Designing a minibinder for a hemerythrin family protein

The target, a hemerythrin family protein from Desulfovibrionaceae, offers a helical surface where greasy side chains lie among polar and charged ones. A binder must displace water from that surface without stranding polar groups that need partners.

Target sequence: MATFTWDASLDVGIPEIDAQHREMTDIIATLHEAYRAGRERDVLAELINRINEYAQMHFATERRYMEPVADAIPNYEKHMQEHREFFSDAIGFLLRYLDNGATITPELLDYLAEWWFRHIRGTDQVMGRVLREKGIV

Starting minibinder, 86 residues: QEEEEEEEEEEAFLRILRKFAKAMQRFYDVFEAVGGGSTDFDDDADFVMDFLWMLLILFFQFFLYRRRRRDRRRLLRLLHHHDDDQ

The two are predicted to dock like this:
Amino acid sequence: MATFTWDASLDVGIPEIDAQHREMTDIIATLHEAYRAGRERDVLAELINRINEYAQMHFATERRYMEPVADAIPNYEKHMQEHREFFSDAIGFLLRYLDNGATITPELLDYLAEWWFRHIRGTDQVMGRVLREKGIV
Amino acid sequence: QEEEEEEEEEEAFLRILRKFAKAMQRFYDVFEAVGGGSTDFDDDADFVMDFLWMLLILFFQFFLYRRRRRDRRRLLRLLHHHDDDQ
């Protein structure tokens, strides 16, 4: 059922952020399970909307942690750009969905999961290292 | 007739929601094209966009809720009509 197994290498070492990473991963896994179970298009869209809602709260949490030490984070601007890119892509999906042109496909679901794990494994690790070095936990 | 009124209201809501989403997308496109590199400017834009995003999420959630409610009623009417025909 679950195709997403949490691995300790995904932790960034900040408990609140790590908990949110796990929770977001669980919502993404729920979306993939609902798709495999053949759930209706609007049910899948609701799950995507929950992911987008959680992402807003989660990215705001990350900005709050990073703000005091933004100058020390080498990829801070790229990190913020990745968050904005996520929202821009989500708006694009919404527009296509509202036009009845968006199909919720395995490719869309795989893109979402791949983006999420790439963000955690790469960009968030840099953030986590700096936060731990500064003693922000 | 009640169902037709709900469909008209849904279509009106969809037009507003679509315009709102398009306006947000144009804002993101302009922001990225101007090369917003200043952290102070990005902070202000991020706050506004977070607020607008919250509204978009709530509006889309409401749209999906109404559609599911409508579809459930349609299913129940189909089941009732089918029983009458049997």

All structures here are computed, and every verdict on binding comes from those models rather than from measurement. Each step makes substitutions in the best binder so far, called the reference.

1. Problem: What follows from G to R at position 35, M to F at 49 and W to Y at 53? Solution: The variant is expected to be a much stronger binder and becomes the reference. In the binder's second helix, F49 meets target F87 and I91, where methionine had no steady partner. Y53 also meets that pair, giving up tryptophan's contacts with target N52, Q56 and A90. Loop residue R35 newly reaches target R84, despite their like charges. Two rings may cover the greasy patch well, but no substitution can be credited alone.

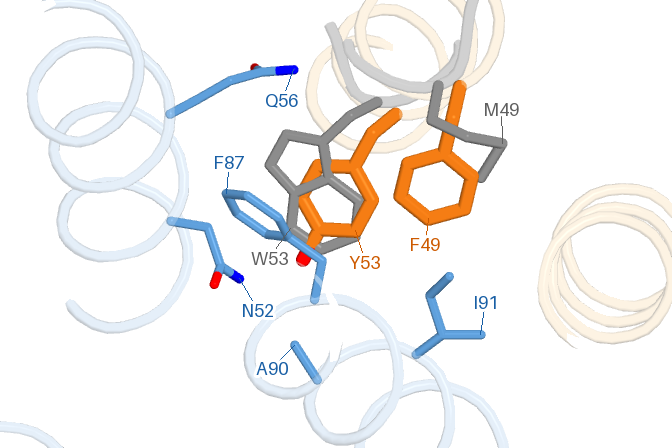
W to Y at 53 and M to F at 49 (old side chains gray, new orange), with target N52, Q56, F87, A90 and I91 in blue. These views use one predicted model apiece and draw its polar contacts as dashes; some don't hold up in repeat predictions, and the text doesn't count them.

2. Problem: How does L to T at position 17, in the first helix, fare? Solution: It is predicted to be harmful. Both side chains touch target L98, and contacts are even gained elsewhere, so contacts alone do not explain the result. Smaller, more polar threonine may shield that leucine less well.

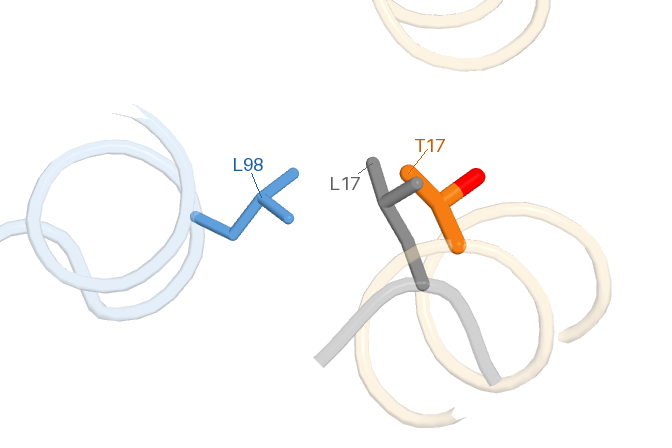
L to T at 17, beside target L98.

3. Problem: What does adding a hydroxyl, F to Y at position 49, do? Solution: A weaker binder is expected, so F49 stays. Phenylalanine rests against target F87 and I91, whereas tyrosine only grazes I91. The hydroxyl probably suits these nonpolar surroundings poorly.

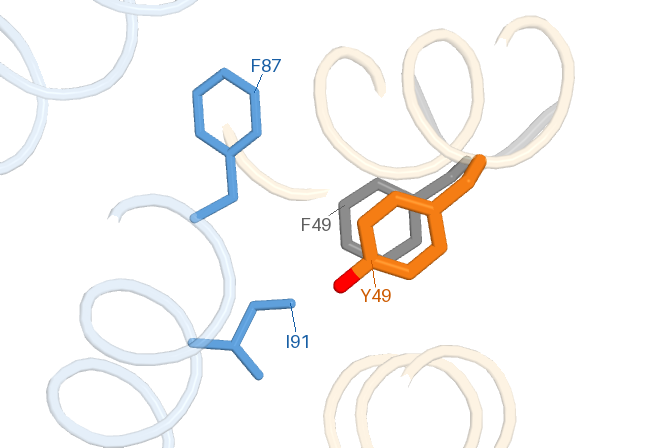
F to Y at 49, with target F87 and I91.

4. Problem: What about R to P at position 18, L to D at 56 and Q to K at 61? Solution: The set is predicted to be very harmful, and the binder cannot be placed reliably. In the reference, R18 forms a salt bridge with target D99, L56 lies against target I91 and L94, and Q61 skims target N49 and E53. Proline in a helix and aspartate on a greasy patch are both plausible causes.

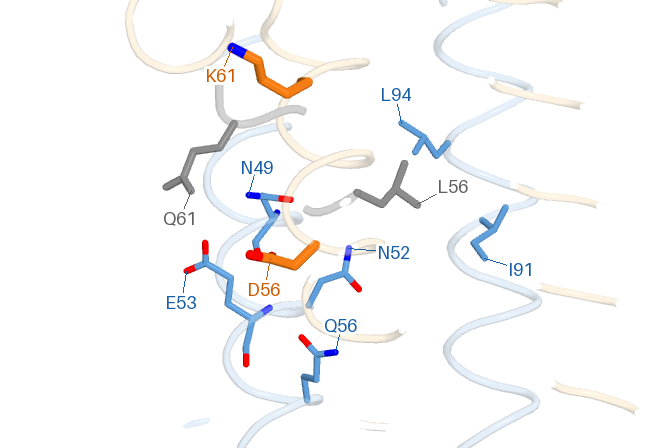
L to D at 56 and Q to K at 61, overlaid on the reference pose, with target N49, E53, I91 and L94.

5. Problem: How does the first helix respond to A to E at position 21? Solution: This variant is expected to be a far weaker binder. A21 sits against target L95, while glutamate yields no trustworthy arrangement of the complex. The spot seems too tight or too nonpolar for a longer, charged side chain.

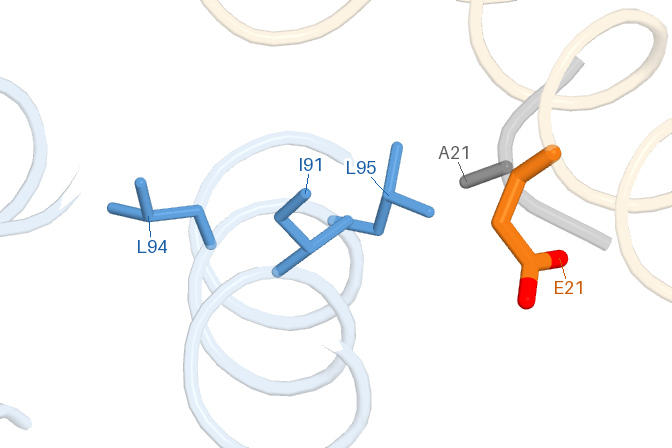
A to E at 21, with target I91, L94 and L95.

6. Problem: What comes of L to E at position 14? Solution: The substitution is predicted to be harmful. Glutamate makes fuller contact with target L98 than leucine did, but binder F49 and Y53 both lose target I91. A charge beside a greasy residue may shift the binder, at a cost that a new salt bridge from binder R35 to target E77 does not repay.

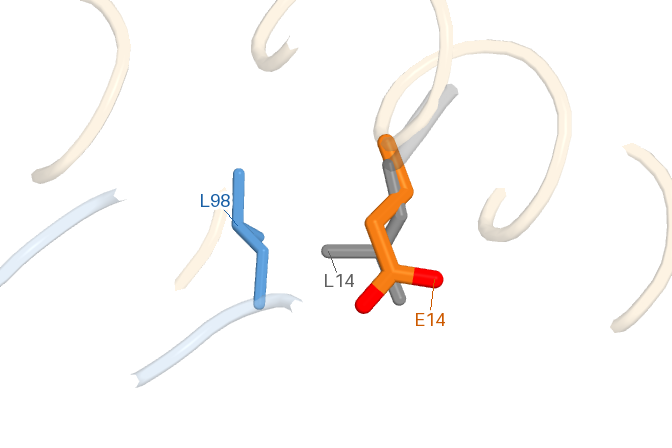
L to E at 14, near target L98.

7. Problem: Does L to V at position 64 matter? Solution: It is predicted to be harmless, with no gain, so the reference keeps leucine. Contact moves from target A45 and E46 to D42 and A45, suggesting that this part of the second helix accommodates either hydrophobic shape.

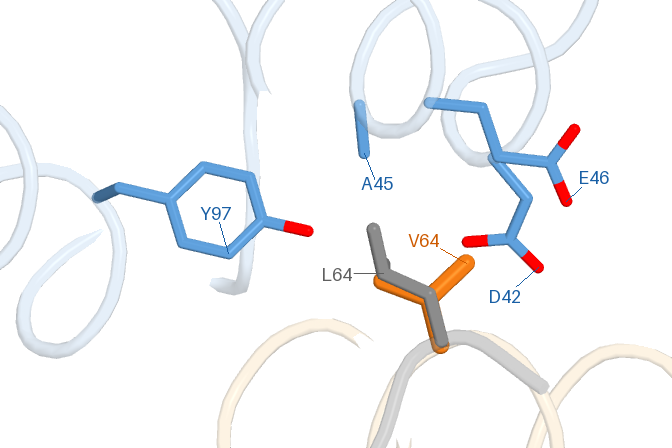
L to V at 64, with target D42, A45, E46 and Y97.

8. Problem: What results from D to K at position 50, M to A at 54 and R to E at 67? Solution: The variant is expected to be a weaker binder. Position 50 swaps a salt bridge with target R63 for a like-charge encounter, and position 54 loses a light touch on target Q56. E67 pairs with target R41 but forfeits arginine's bonds to target D42 and Y97. The losses apparently outweigh the new pair, though their shares are unknown.

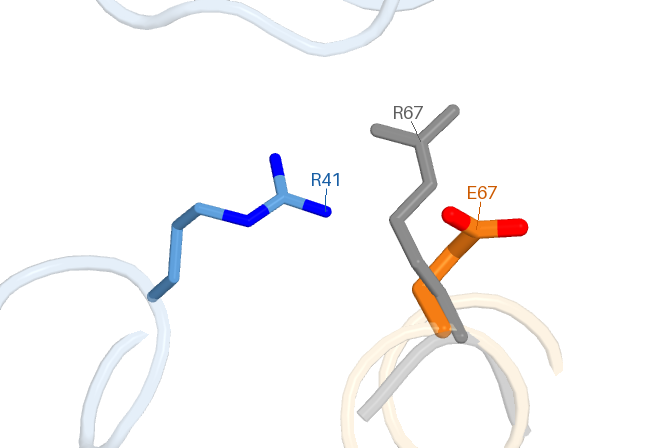
R to E at 67 near target R41, with the old binder overlaid on the new pose.

9. Problem: How do R to Q at position 18, D to N at 46 and F to Y at 63 combine? Solution: Together they are predicted to be harmful. Q18 keeps its hold on target L98, but the salt bridge to target D99 becomes a hydrogen bond. Position 46 loses a faint contact with target R84, while Y63 gains target L98. The missing charge pair may matter, but it is not tested alone.

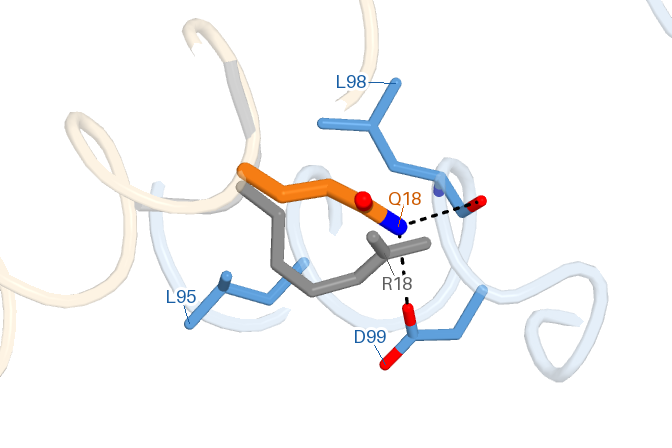
R to Q at 18, with target L95, L98 and D99.

10. Problem: What happens with F to D at position 49, Y to F at 53 and Q to Y at 61? Solution: A much weaker binder is expected, with no dependable model of the complex. The reference covers target F87 and I91 with F49 and Y53, while Q61 lies at the fringe of target N49 and E53. Aspartate facing the greasy pair is a likely liability, although the other substitutions may contribute.

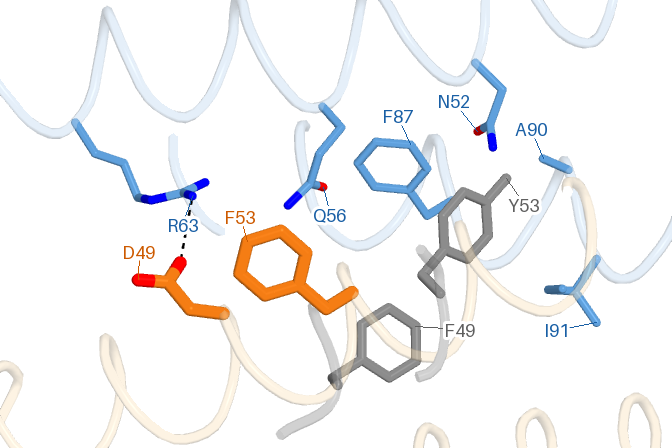
Y to F at 53 and F to D at 49, with target N52, F87, A90 and I91.

11. Problem: What is the effect of Q to I at position 61? Solution: It is predicted to be helpful, and the variant becomes the reference. Isoleucine settles against target N49, which glutamine only brushed. Binder Y53 gains target N52 and A90, binder F60 trades target A45 and N49 for I48, and binder D50 loses its salt bridge to target R63. The compact nonpolar side chain may let the second helix seat better.

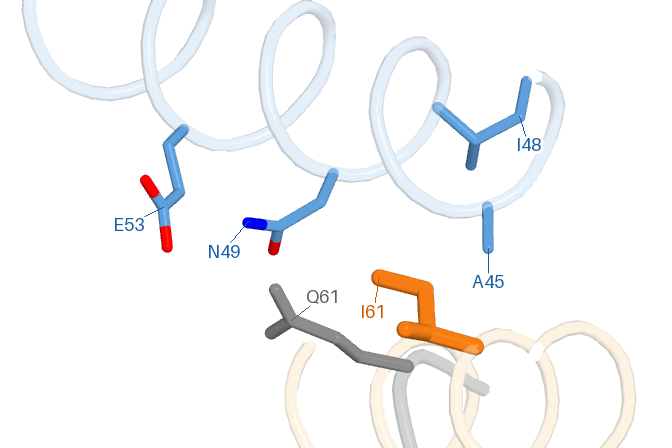
Q to I at 61, with target A45, I48, N49 and E53.

12. Problem: How does L to T at position 17 fare in this new reference? Solution: Here it is predicted to be very harmful. Threonine still touches target L98, but packing is lost between binder R18 and target L98, binder F60 and target I48, and binder R67 and target R41. Leucine's bulk may help position both helices.

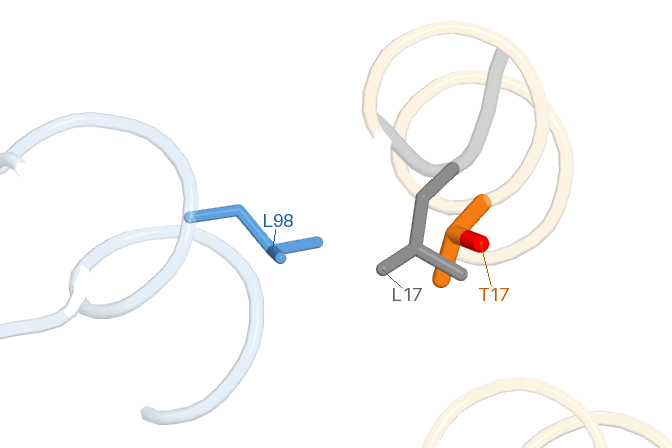
L to T at 17, shown with target L98.

13. Problem: What does Y to L at position 53 do? Solution: The result is expected to be a weaker binder. Leucine retains target F87 and I91 but loses A90 and N52, including the hydrogen bond to the latter. Tyrosine seems to serve both greasy and polar neighbours in a way leucine cannot.

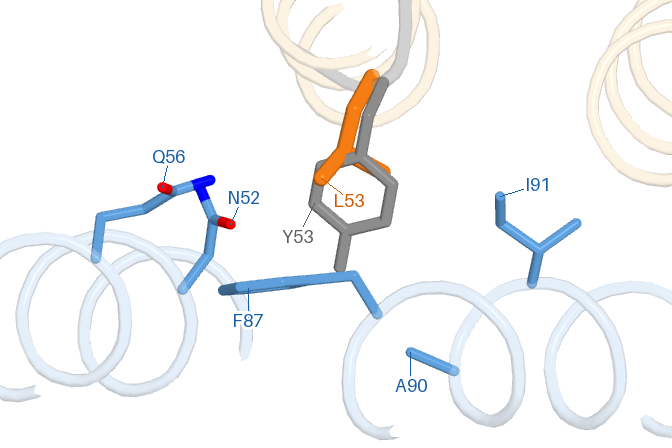
Y to L at 53, with target N52, Q56, F87, A90 and I91.

14. Problem: What follows a charge reversal, D to R at position 71? Solution: Predicted binding is about unchanged, and D71 stays. Aspartate forms a salt bridge with target R41. Arginine instead pairs with target D42 and hydrogen-bonds to the backbone of R41, close to its like charge. These adjacent target residues appear to offer either charge a partner.

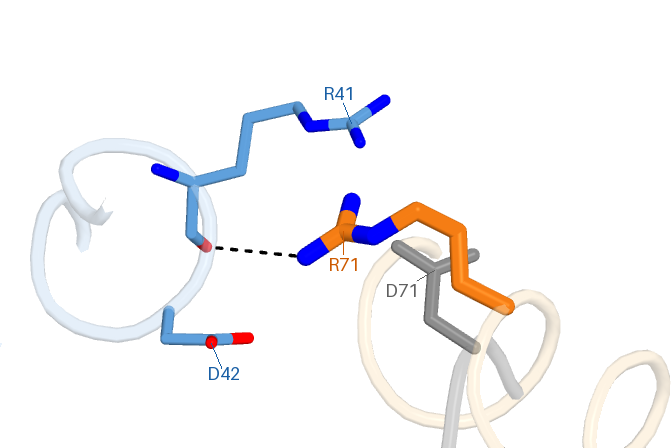
D to R at 71, with target R41 and D42.

15. Problem: What if F to Y at position 63 and Y to N at 65 accompany D to R at 71? Solution: The trio is predicted to be harmless but no better, and is not kept. Y63 rests on target L98, where phenylalanine grazed target Y97, and N65 keeps little of tyrosine's contact with target A45. R71 again pairs with target D42. Small gains and losses may cancel.

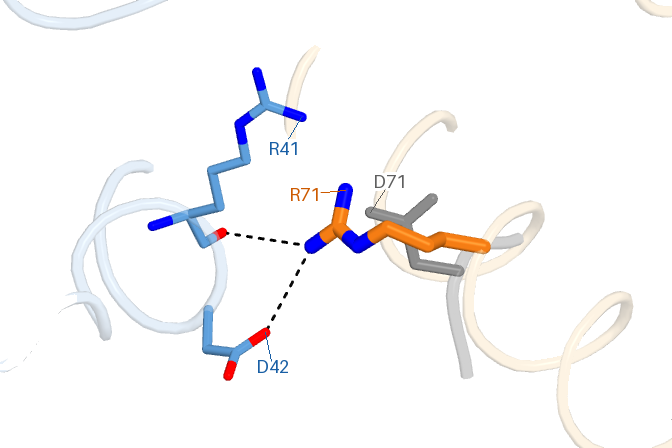
D to R at 71 in the combined variant, beside target R41 and D42.

16. Problem: How do R to W at position 35, F to Y at 63 and Y to F at 65 fare? Solution: This variant is expected to be a weaker binder. W35 loses arginine's contact with target R84, Y63 just reaches target A102, and F65 keeps target A45. The loop substitution is a reasonable suspect, though it is not isolated.

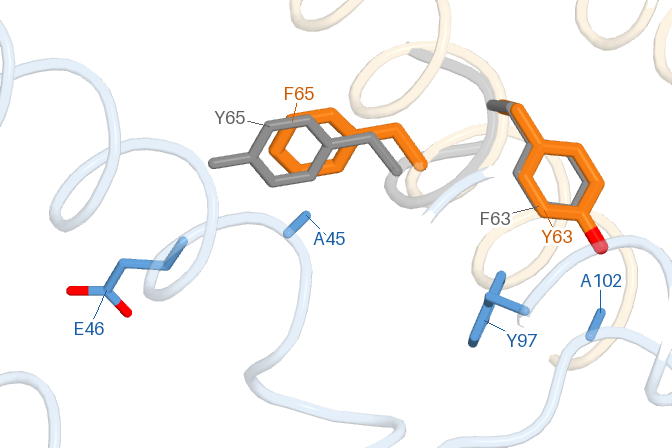
Y to F at 65 and F to Y at 63, with target A45, E46, Y97 and A102.

The best design comes from step 11 and carries R35, F49, Y53 and I61. Its interface is confidently modelled, and it is expected to be a much stronger binder than the starting design.

Final sequence: QEEEEEEEEEEAFLRILRKFAKAMQRFYDVFEAVRGGSTDFDDDADFVFDFLYMLLILFFIFFLYRRRRRDRRRLLRLLHHHDDDQ

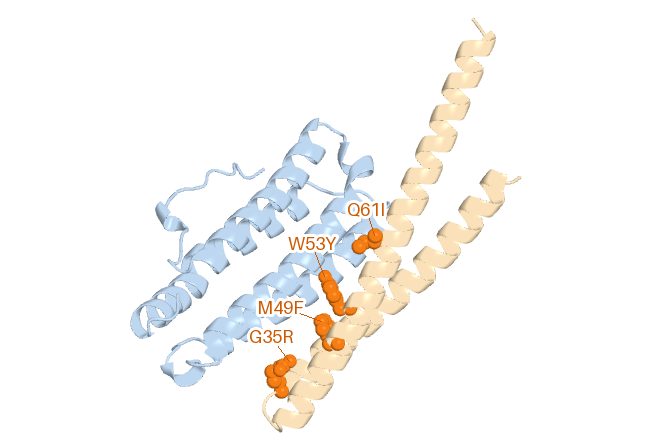
The final complex, with the target pale blue, the binder pale orange and side chains that differ from the start as orange spheres.

The predictions favor two helices covering the target's greasy strip of F87, I91, L94, L95 and L98. On the binder's first helix, that means leucine at 17 and small alanine at 21. On the second, they favor phenylalanine at 49, tyrosine at 53 to reach target N52, and isoleucine at 61 against target N49. Binder L56 and F60 add nonpolar cover, R18 pairs with target D99, and R35 leans on target R84, though none of these is tested alone. Binder position 64 tolerates valine, and 71 either charge. The models disfavor acidic residues facing the strip, threonine at 17, an added hydroxyl at 49 and leucine in place of the ring at 53.